# Mutating a nanobody against a Bacteroidota zinc ribbon protein

The starting design was a 119-residue nanobody (VHH), modelled with all three CDRs and part of its framework against a putative zinc ribbon domain-containing protein from Bacteroidota. All structures and binding changes described here were computed, and none was measured.

Target sequence: MKTTDMNICQNCGIPIRSMSDFGTYADGSANTDYCFDCYQDGLFTDHIITLEEKMARNIAIAQKLGMTRSKAHQMAKSKLRGLSRWHKSRKKVSSKKKEQGDT

Starting design: QVQLVESGGGLVQAGGSLRLSCAASGSITGSNPMGWYRQAPGKQRELVAAINRGGVTMYADSVKGRFTISRDNAKNTVYLQMNSLKPGDTAVYYCNLIQKVLFEAEDYWGQGTQVTVSS

Modelled complex:
């Protein structure tokens, strides 16, 4: 079993290369928009978070791995802003209804 | 580089149990969910069970209630306890590890271990 074209986790921007890395709905079925680390049991694992917070986390990781701050910032921006979790709205989450995922 | 070694396969009568182990070695970093797949002759490889570093699990419908996946993060080892085995569980079982760093992922596979369930 393999994905023929690359699925990109719409929360973290990392390729999903196998079925064991798909996220899960509450009934255990696969959510192919997100990876297993980002979406579990029907919920995002990072809970309420803004794009700014997500970028800051990725920038810090990249800098710890030796990337300059400028490059880390540009990479995180380019990888995250196009993802459906972050692309449509930059407003802070004000409700728990559908703000965990994009529709 | 990551290497995966499966063990614990074999021949067992229907209704029996087996426990598979998969030890990961090498440069294991970042987020690394692990899982078990199986492939029977003439069939496509299918996911059996998966587990992330936090211990969250998923299972194929066909094995729920009979198989249990677990992991020992200190040993980078994943286990599959297979109970109430049926002839339809006969397959080569493959261990998988996905290494995720920054915006990249790389998957690794074991060579497989044969499980044969006789009726």
């Amino acid at each position: 079993m393999k994905t023929t074209d690359m699925n990109i986790c719409q929360n973290c921007g990392i390729p999903i290369r196998s079925m064991s890395d798909f996220g899960t709905y509450a009934d255990g079925s696969a959510n192919t928009d997100y990876c297993f680390d980002c979406y579990q049991d029907g919920l995002f694992t990072d809970h309420i978070i803004t794009l700014e917070e997500k970028m800051a986390r990725n920038i810090a990781i990249a800098q710890k791995l030796g990337m300059t701050r400028s490059k880390a910032h540009q990479m995180a921006k380019s990888k995250l802003r196009g993802l459906s979790r972050w692309h449509k709205s930059r407003k802070k989450v004000s409700s728990k209804k559908k703000e965990q995922g994009d529709t | 580089q990551v290497q995966l070694v499966e063990s614990g396969g074999g021949l067992v009568q229907a209704g029996g149990s087996l426990r598979l182990s998969c030890a990961a070695s090498g440069s294991i970093t970042g987020s690394n969910p692990m899982g078990w797949y199986r492939q029977a002759p003439g069939k496509q490889r299918e996911l059996v069970a998966a587990i992330n570093r936090g211990g969250v699990t998923m299972y194929a419908d066909s094995v729920k209630g009979r198989f249990t996946i677990s992991r020992d993060n200190a040993k980078n080892t994943v286990y599959l306890q297979m109970n109430s085995l049926k002839p339809g569980d006969t397959a080569v079982y493959y261990c998988n590890l996905i290494q995720k760093v920054l915006f990249e992922a790389e998957d690794y596979w074991g060579q497989g271990t044969q499980v044969t369930v006789s009726s």

In CDR3, the binder's F103 sat among target C12, G13, N58, M75, A76, K79 and L80, while L102 lay against the target's helical I61, A62 and L65. Binder K100 touched target I14 and formed salt bridges with D21 and D37, and the backbone of binder A105 hydrogen-bonded to target R17.

In CDR1, S31 hydrogen-bonded to target D37. CDR2 residues N52, V56 and M58 gathered around target F36, while binder Y37, L47 and A50 met target S20.

Each design was compared with the reference, meaning the best design up to that point. All mutations were in the binder.

## N52T+V56S

With N52T+V56S, the binder likely ranked above the starting design in predicted binding. T52 kept the contact that asparagine had made with target F36. S56 gave up valine's contact with F36 but stayed against target Q40 and gained a hydrogen bond to it. A hydroxyl plausibly suited that amide better than a purely nonpolar side chain, although neither mutation was tested alone. Both were carried forward.

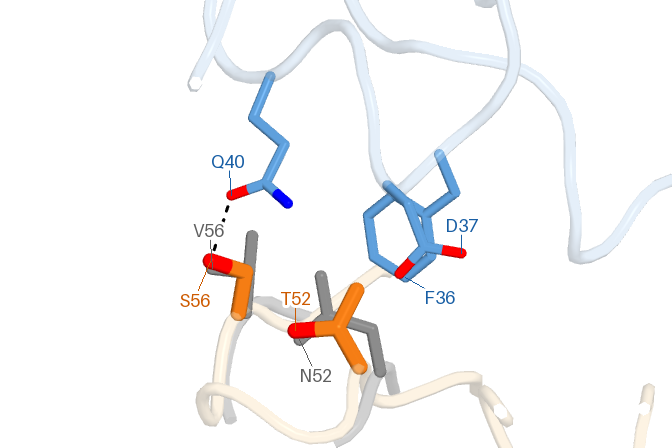
N52T+V56S with target F36, D37 and Q40, showing old side chains in gray, new ones in orange and target residues in blue. In every panel, a dashed line is a polar contact in that particular model; the text follows the consensus of the predictions, so the two can differ.

## S31K+F103Y

In this model, S31K+F103Y appeared to leave the binder worse at binding the target. S31's hydrogen bond to target D37 disappeared, and K31 found no lasting partner. Y103 hydrogen-bonded to target N58 but lost C12, G13 and A76.

Elsewhere, binder Y37 and L47 stopped packing against target S20, and binder A50 left target F36. These losses may have outweighed the gains, which included a salt bridge from binder D107 to target R17. The reference was kept.

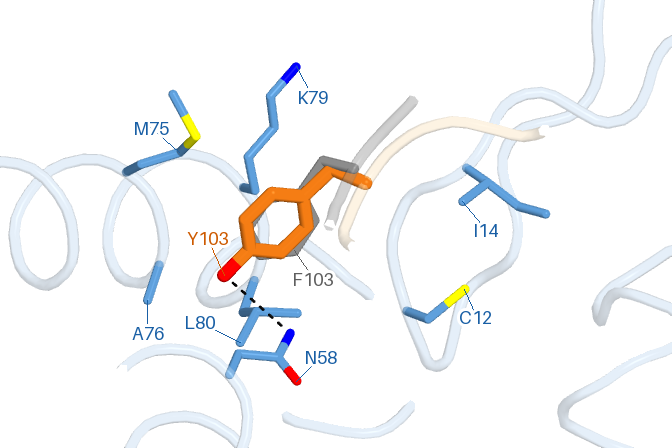
F103Y with surrounding target residues, including N58, M75, K79 and L80.

## F103Y+A105I

The prediction for F103Y+A105I was a probable impairment. Y103 again bonded to target N58 while touching less of the pocket. I105 exchanged alanine's backbone hydrogen bond to target R17 for packing against I14, R17, D21 and F36.

The binder shifted, gaining CDR1 contacts but again losing the framework packing at target S20. The bulkier isoleucine may have contributed, but its effect could not be separated from the tyrosine's. The pair was dropped.

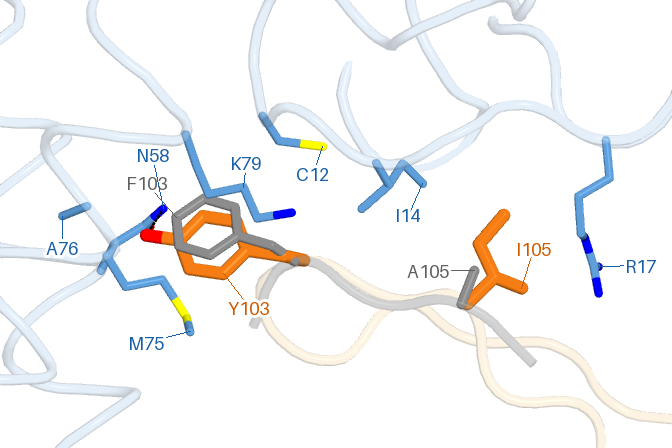
F103Y+A105I with target residues including I14, R17, N58 and M75.

## P33V

With P33V, predicted binding fell far below the reference. P33 had rested against target D37, and with valine there the model could not place the binder reliably. Removing proline frees the backbone and might have altered CDR1, but there were no dependable contacts to explain the result. The reference stood.

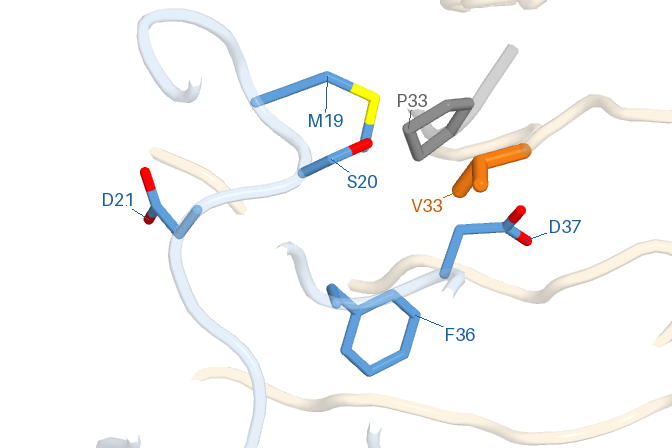
P33V with target M19, S20, D21, F36 and D37.

## K100Y+A105G

In this model, K100Y+A105G appeared to leave the binder much worse at binding. No trustworthy binding arrangement emerged. Tyrosine could not replace the charge that K100 had offered target D21 and D37, and glycine may have loosened the backbone that bonded to target R17. Either could have mattered, and neither was kept.

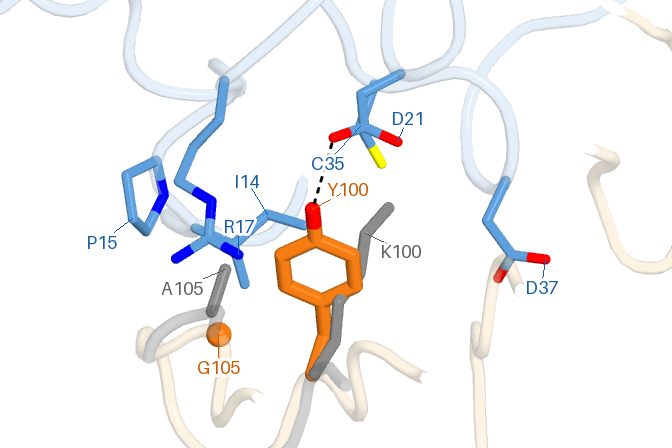
K100Y+A105G with target residues including I14, R17, D21 and D37.

## P33V+I98K

P33V+I98K was computed to be a probable improvement. I98 had simply leaned on target D21, whereas K98 hydrogen-bonded to target S18 and lay against S20 and D21. Position 33 switched from target D37 to F36. Nearby, binder L47 moved from target S20 to M19, and binder T52 left F36 to hydrogen-bond with target Q40.

Since P33V alone had fared so badly on the same reference, I98K accounted for the rescue. Lysine presumably suited this polar, acidic patch better than isoleucine, though whether valine helped alongside it remained unknown. This design became the reference.

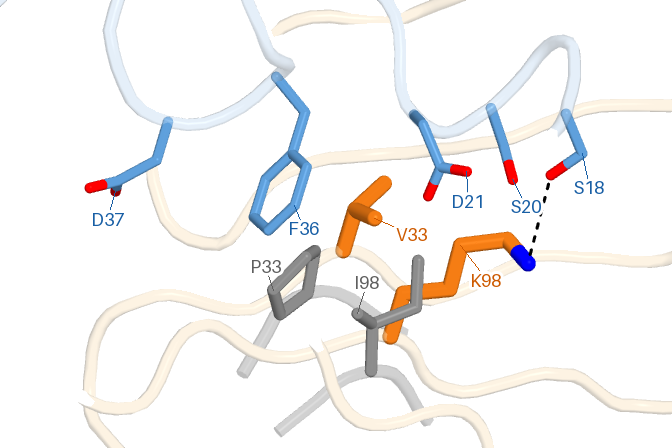
P33V+I98K with target S18, S20, D21, F36 and D37.

## V101I

With V101I, the binder likely ranked alongside the reference in predicted binding. V101 had no consistent contact with the target, and the longer isoleucine only grazed target L65, apparently too little to matter. V101 was retained.

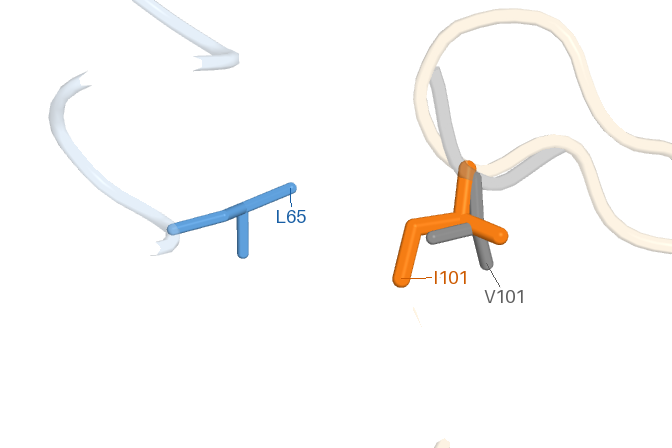
V101I with target L65.

## N32D+N96I

In this model, N32D+N96I appeared to leave binding no better or worse. Both positions were marginal before and after, with 32 brushing target F36 and 96 brushing target S20. Binder T52 regained target F36, but binder S31 lost its hold on target D37, and binder D107 came near the similarly charged target D21. These changes may have offset one another. The reference did not change.

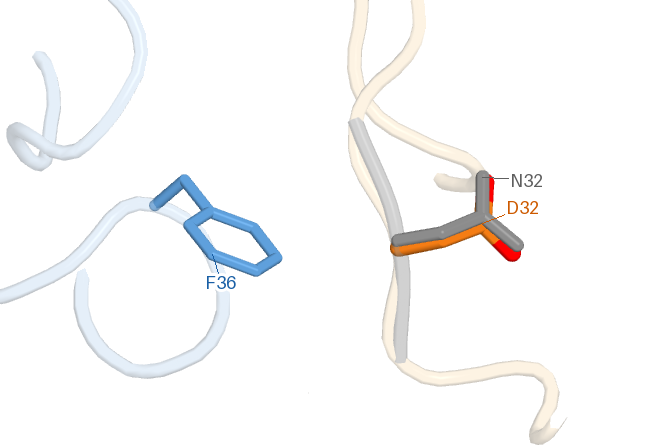
N32D with target F36.

## T57R+K100W

For T57R+K100W, the prediction was a probable and large impairment. T57 had only skimmed target T24 and G28, whereas K100 had lain along target C12 and I14 and paired its charge with D37. The mutant could not be positioned with confidence. A second severe result on replacing K100 suggested that the lysine mattered, though each came with another mutation. The pair was discarded.

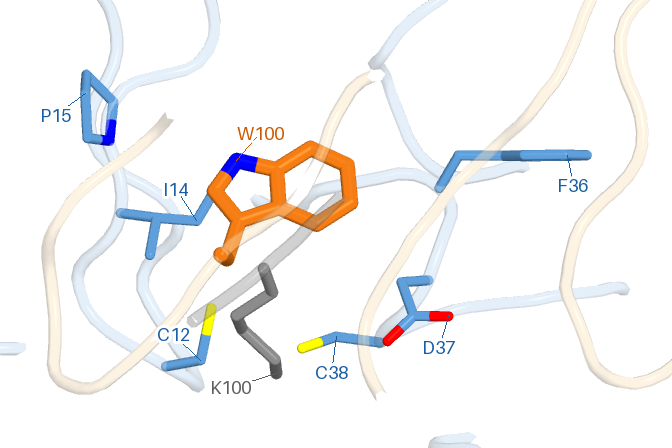
K100W with target C12, I14, P15, F36, D37 and C38.

## M58L

With M58L, the binder likely ranked far below the reference in modelled binding. Methionine had reached target M19, T24 and A30, while leucine kept only T24 of these and picked up F36. Packing was also lost between binder S31 and target D37, and between binder F103 and target N58. Both side chains are hydrophobic, so methionine's longer, unbranched shape was probably what the site favored. M58 stayed.

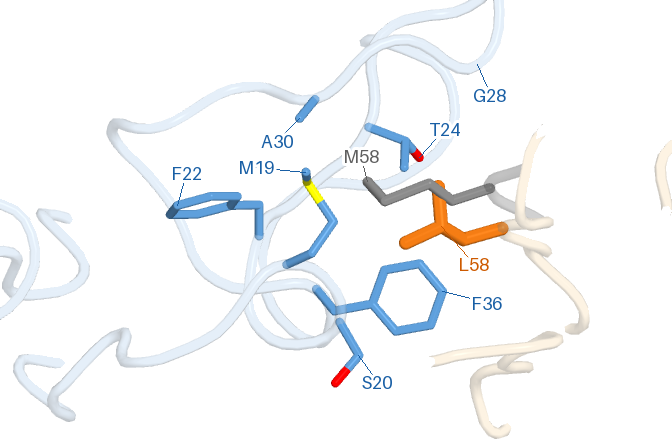
M58L with target residues including M19, T24, A30 and F36.

## F103Y

In this model, F103Y alone appeared to leave the binder better at binding. The ring kept target N58, M75, K79 and L80, lost A76, and added a hydrogen bond to N58. That bond plausibly outweighed both the lost contact and a new approach of binder K100 to the positive target K54.

The earlier designs with this tyrosine had carried a second mutation and were built on a different reference, so they had not revealed its own effect. F103Y was carried forward.

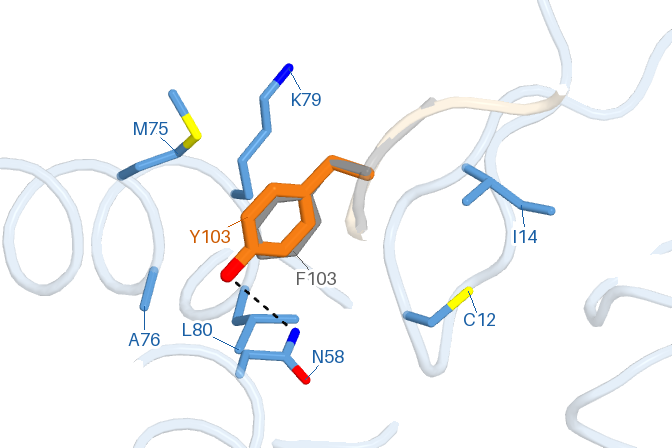
F103Y with target residues including N58, M75, A76, K79 and L80.

## T52R+G54H

T52R+G54H was computed to be a probable impairment, and a large one. T52 had hydrogen-bonded to target Q40, but R52 made only glancing contact with target F22, T24 and F36. H54 settled against Q40, which glycine had scarcely reached. Meanwhile binder S56 lost its packing against Q40 and its hydrogen bond to target T24, and binder L47 lost target M19. The larger side chains seemed to disrupt a close-fitting polar network, and neither was kept.

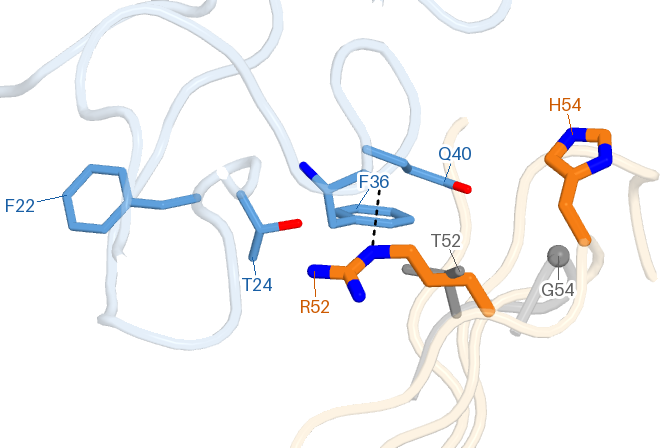
T52R+G54H with target F22, T24, F36 and Q40.

## S31K

With S31K, the binder likely ranked above the reference in predicted binding. Lysine stayed against target D37 and replaced serine's hydrogen bond with a salt bridge, a reasonable source of the gain. K31 had found no partner in S31K+F103Y, so its value apparently depended on the P33V+I98K background acquired since. This design became the reference.

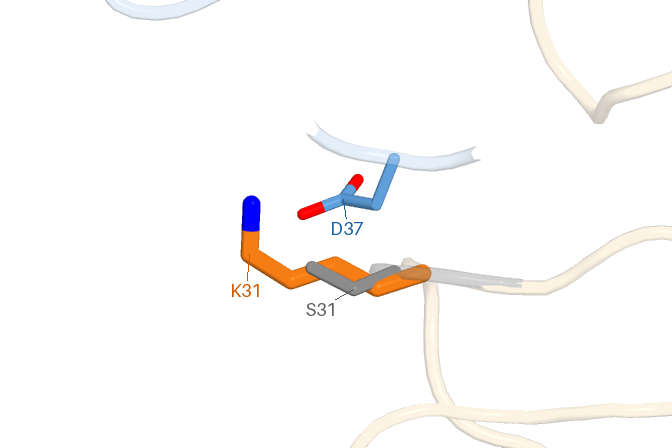
S31K with target D37.

## L102G

In this model, L102G appeared to leave the binder far worse at binding. Leucine had covered target N58, I61 and A62, and without it the model found no convincing placement. Glycine removed a hydrophobic contact with the helix and may also have made CDR3 too flexible. L102 was retained.

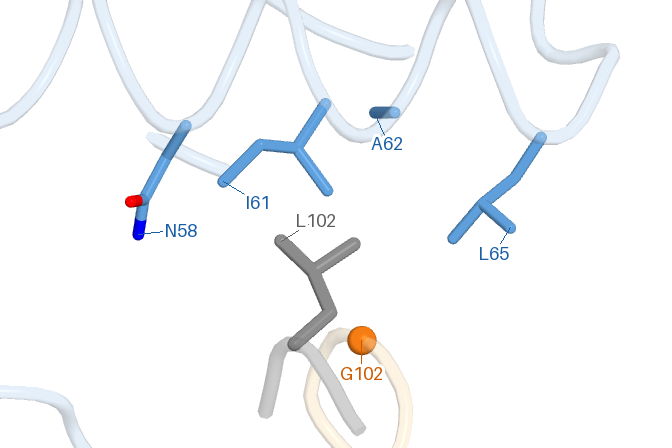
L102G laid onto the earlier design's pose, with target N58, I61, A62 and L65.

## Y103F

The prediction for the reversion Y103F was a probable impairment. Phenylalanine recovered target A76 and kept the other packing, but lost the hydrogen bond to target N58. This supported the inference that the hydroxyl was worth more than the extra nonpolar contact. Y103 stayed.

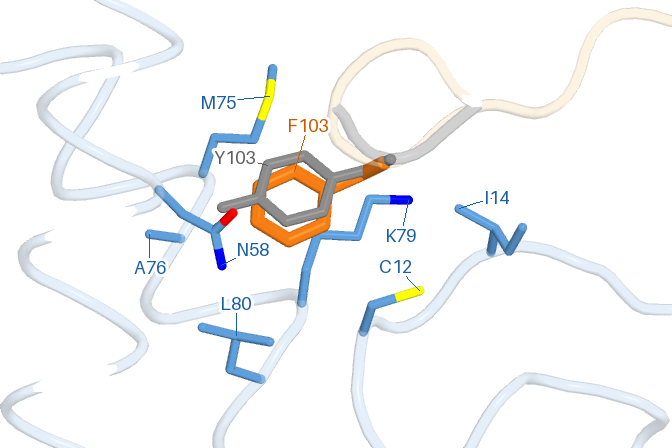
Y103F with target residues including N58, M75, A76, K79 and L80.

## L102K+Y103F

With L102K+Y103F, the binder likely ranked far below the reference in computed binding. Its position on the target became uncertain. Y103F alone had done less harm and preserved a defined interface, which pointed to L102K for the additional damage. A charged side chain probably fitted poorly against target I61 and A62. The reference was kept.

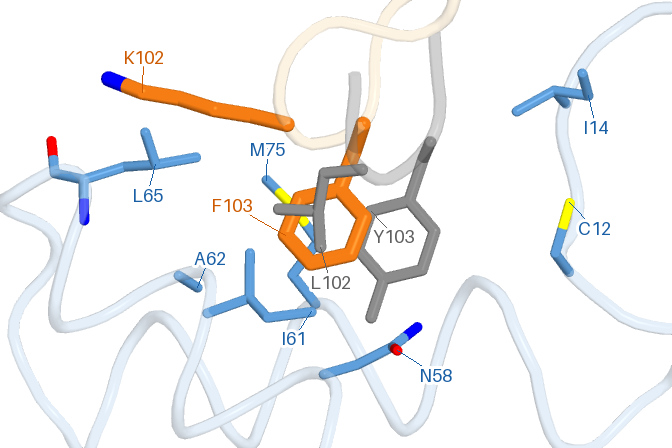
L102K+Y103F laid onto the earlier design's pose, with target residues including N58, I61, A62 and M75.

## V33N

In this model, V33N appeared to leave the binder neither better nor worse at binding. Asparagine kept valine's contact with target F36 and added a hydrogen bond to the backbone of target S20. The cost of removing water from the amide may have cancelled that gain. V33 was retained.

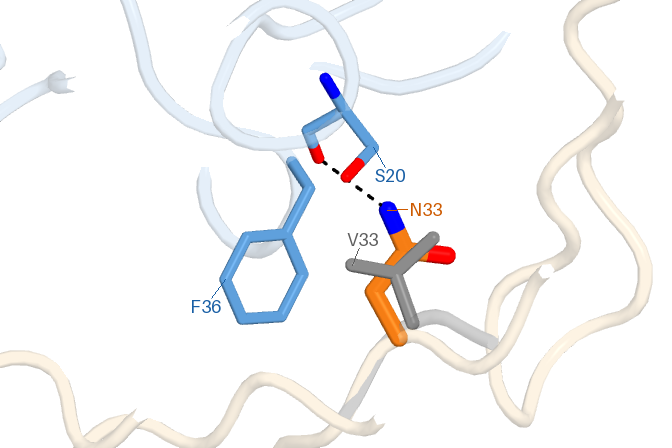
V33N with target S20 and F36.

## The final design

The best design overall was S31K+P33V+N52T+V56S+I98K+F103Y. Its predicted binding ranked far above that of the starting design, and its interface was modelled with confidence.

Final sequence: QVQLVESGGGLVQAGGSLRLSCAASGSITGKNVMGWYRQAPGKQRELVAAITRGGSTMYADSVKGRFTISRDNAKNTVYLQMNSLKPGDTAVYYCNLKQKVLYEAEDYWGQGTQVTVSS

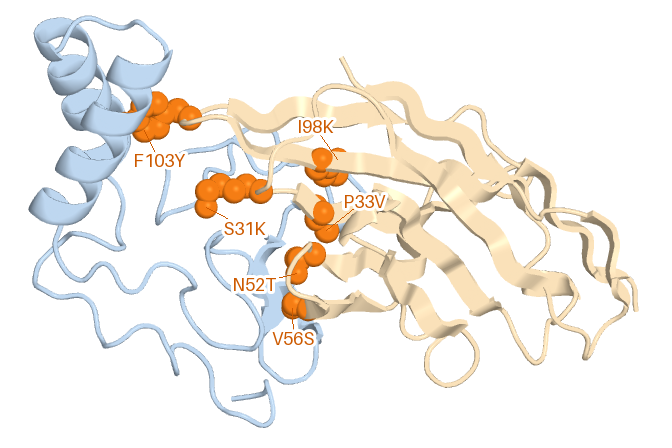
The whole final complex, with the target in pale blue, the binder in pale orange and side chains that differ from the start as orange spheres.

## What this target wants from a binder

The predictions favored positive charge facing the target's acidic residues. Binder K31 and K100 formed salt bridges with target D37, while binder K98 paired with target D21 and hydrogen-bonded to S18. At the target's helices, they favored a hydrophobic leucine at binder position 102, against target I61 and A62. Beside it they preferred tyrosine at 103, with its ring among target M75, K79 and L80 and a hydrogen bond to N58.

In CDR2, the favored combination was small hydroxyl side chains at 52 and 56, with T52 bonding to target Q40 and S56 to target T24 and D41. A flexible methionine at 58 reached target M19, T24 and A30. Framework Y37 and L47 held the target's S18 to S20 stretch. With K98 present, binder position 33 accepted valine or asparagine against target F36, and the mutations tried at peripheral positions 32, 96 and 101 made little difference.

The predictions argued against glycine or lysine at 102, leucine at 58, and P33V without K98. They also disfavored the paired mutations that put an aromatic residue at 100, added bulk at 52 and 54, or replaced A105. Context mattered, since S31K, P33V and F103Y each appeared in a poorer design before becoming part of the one predicted to bind best.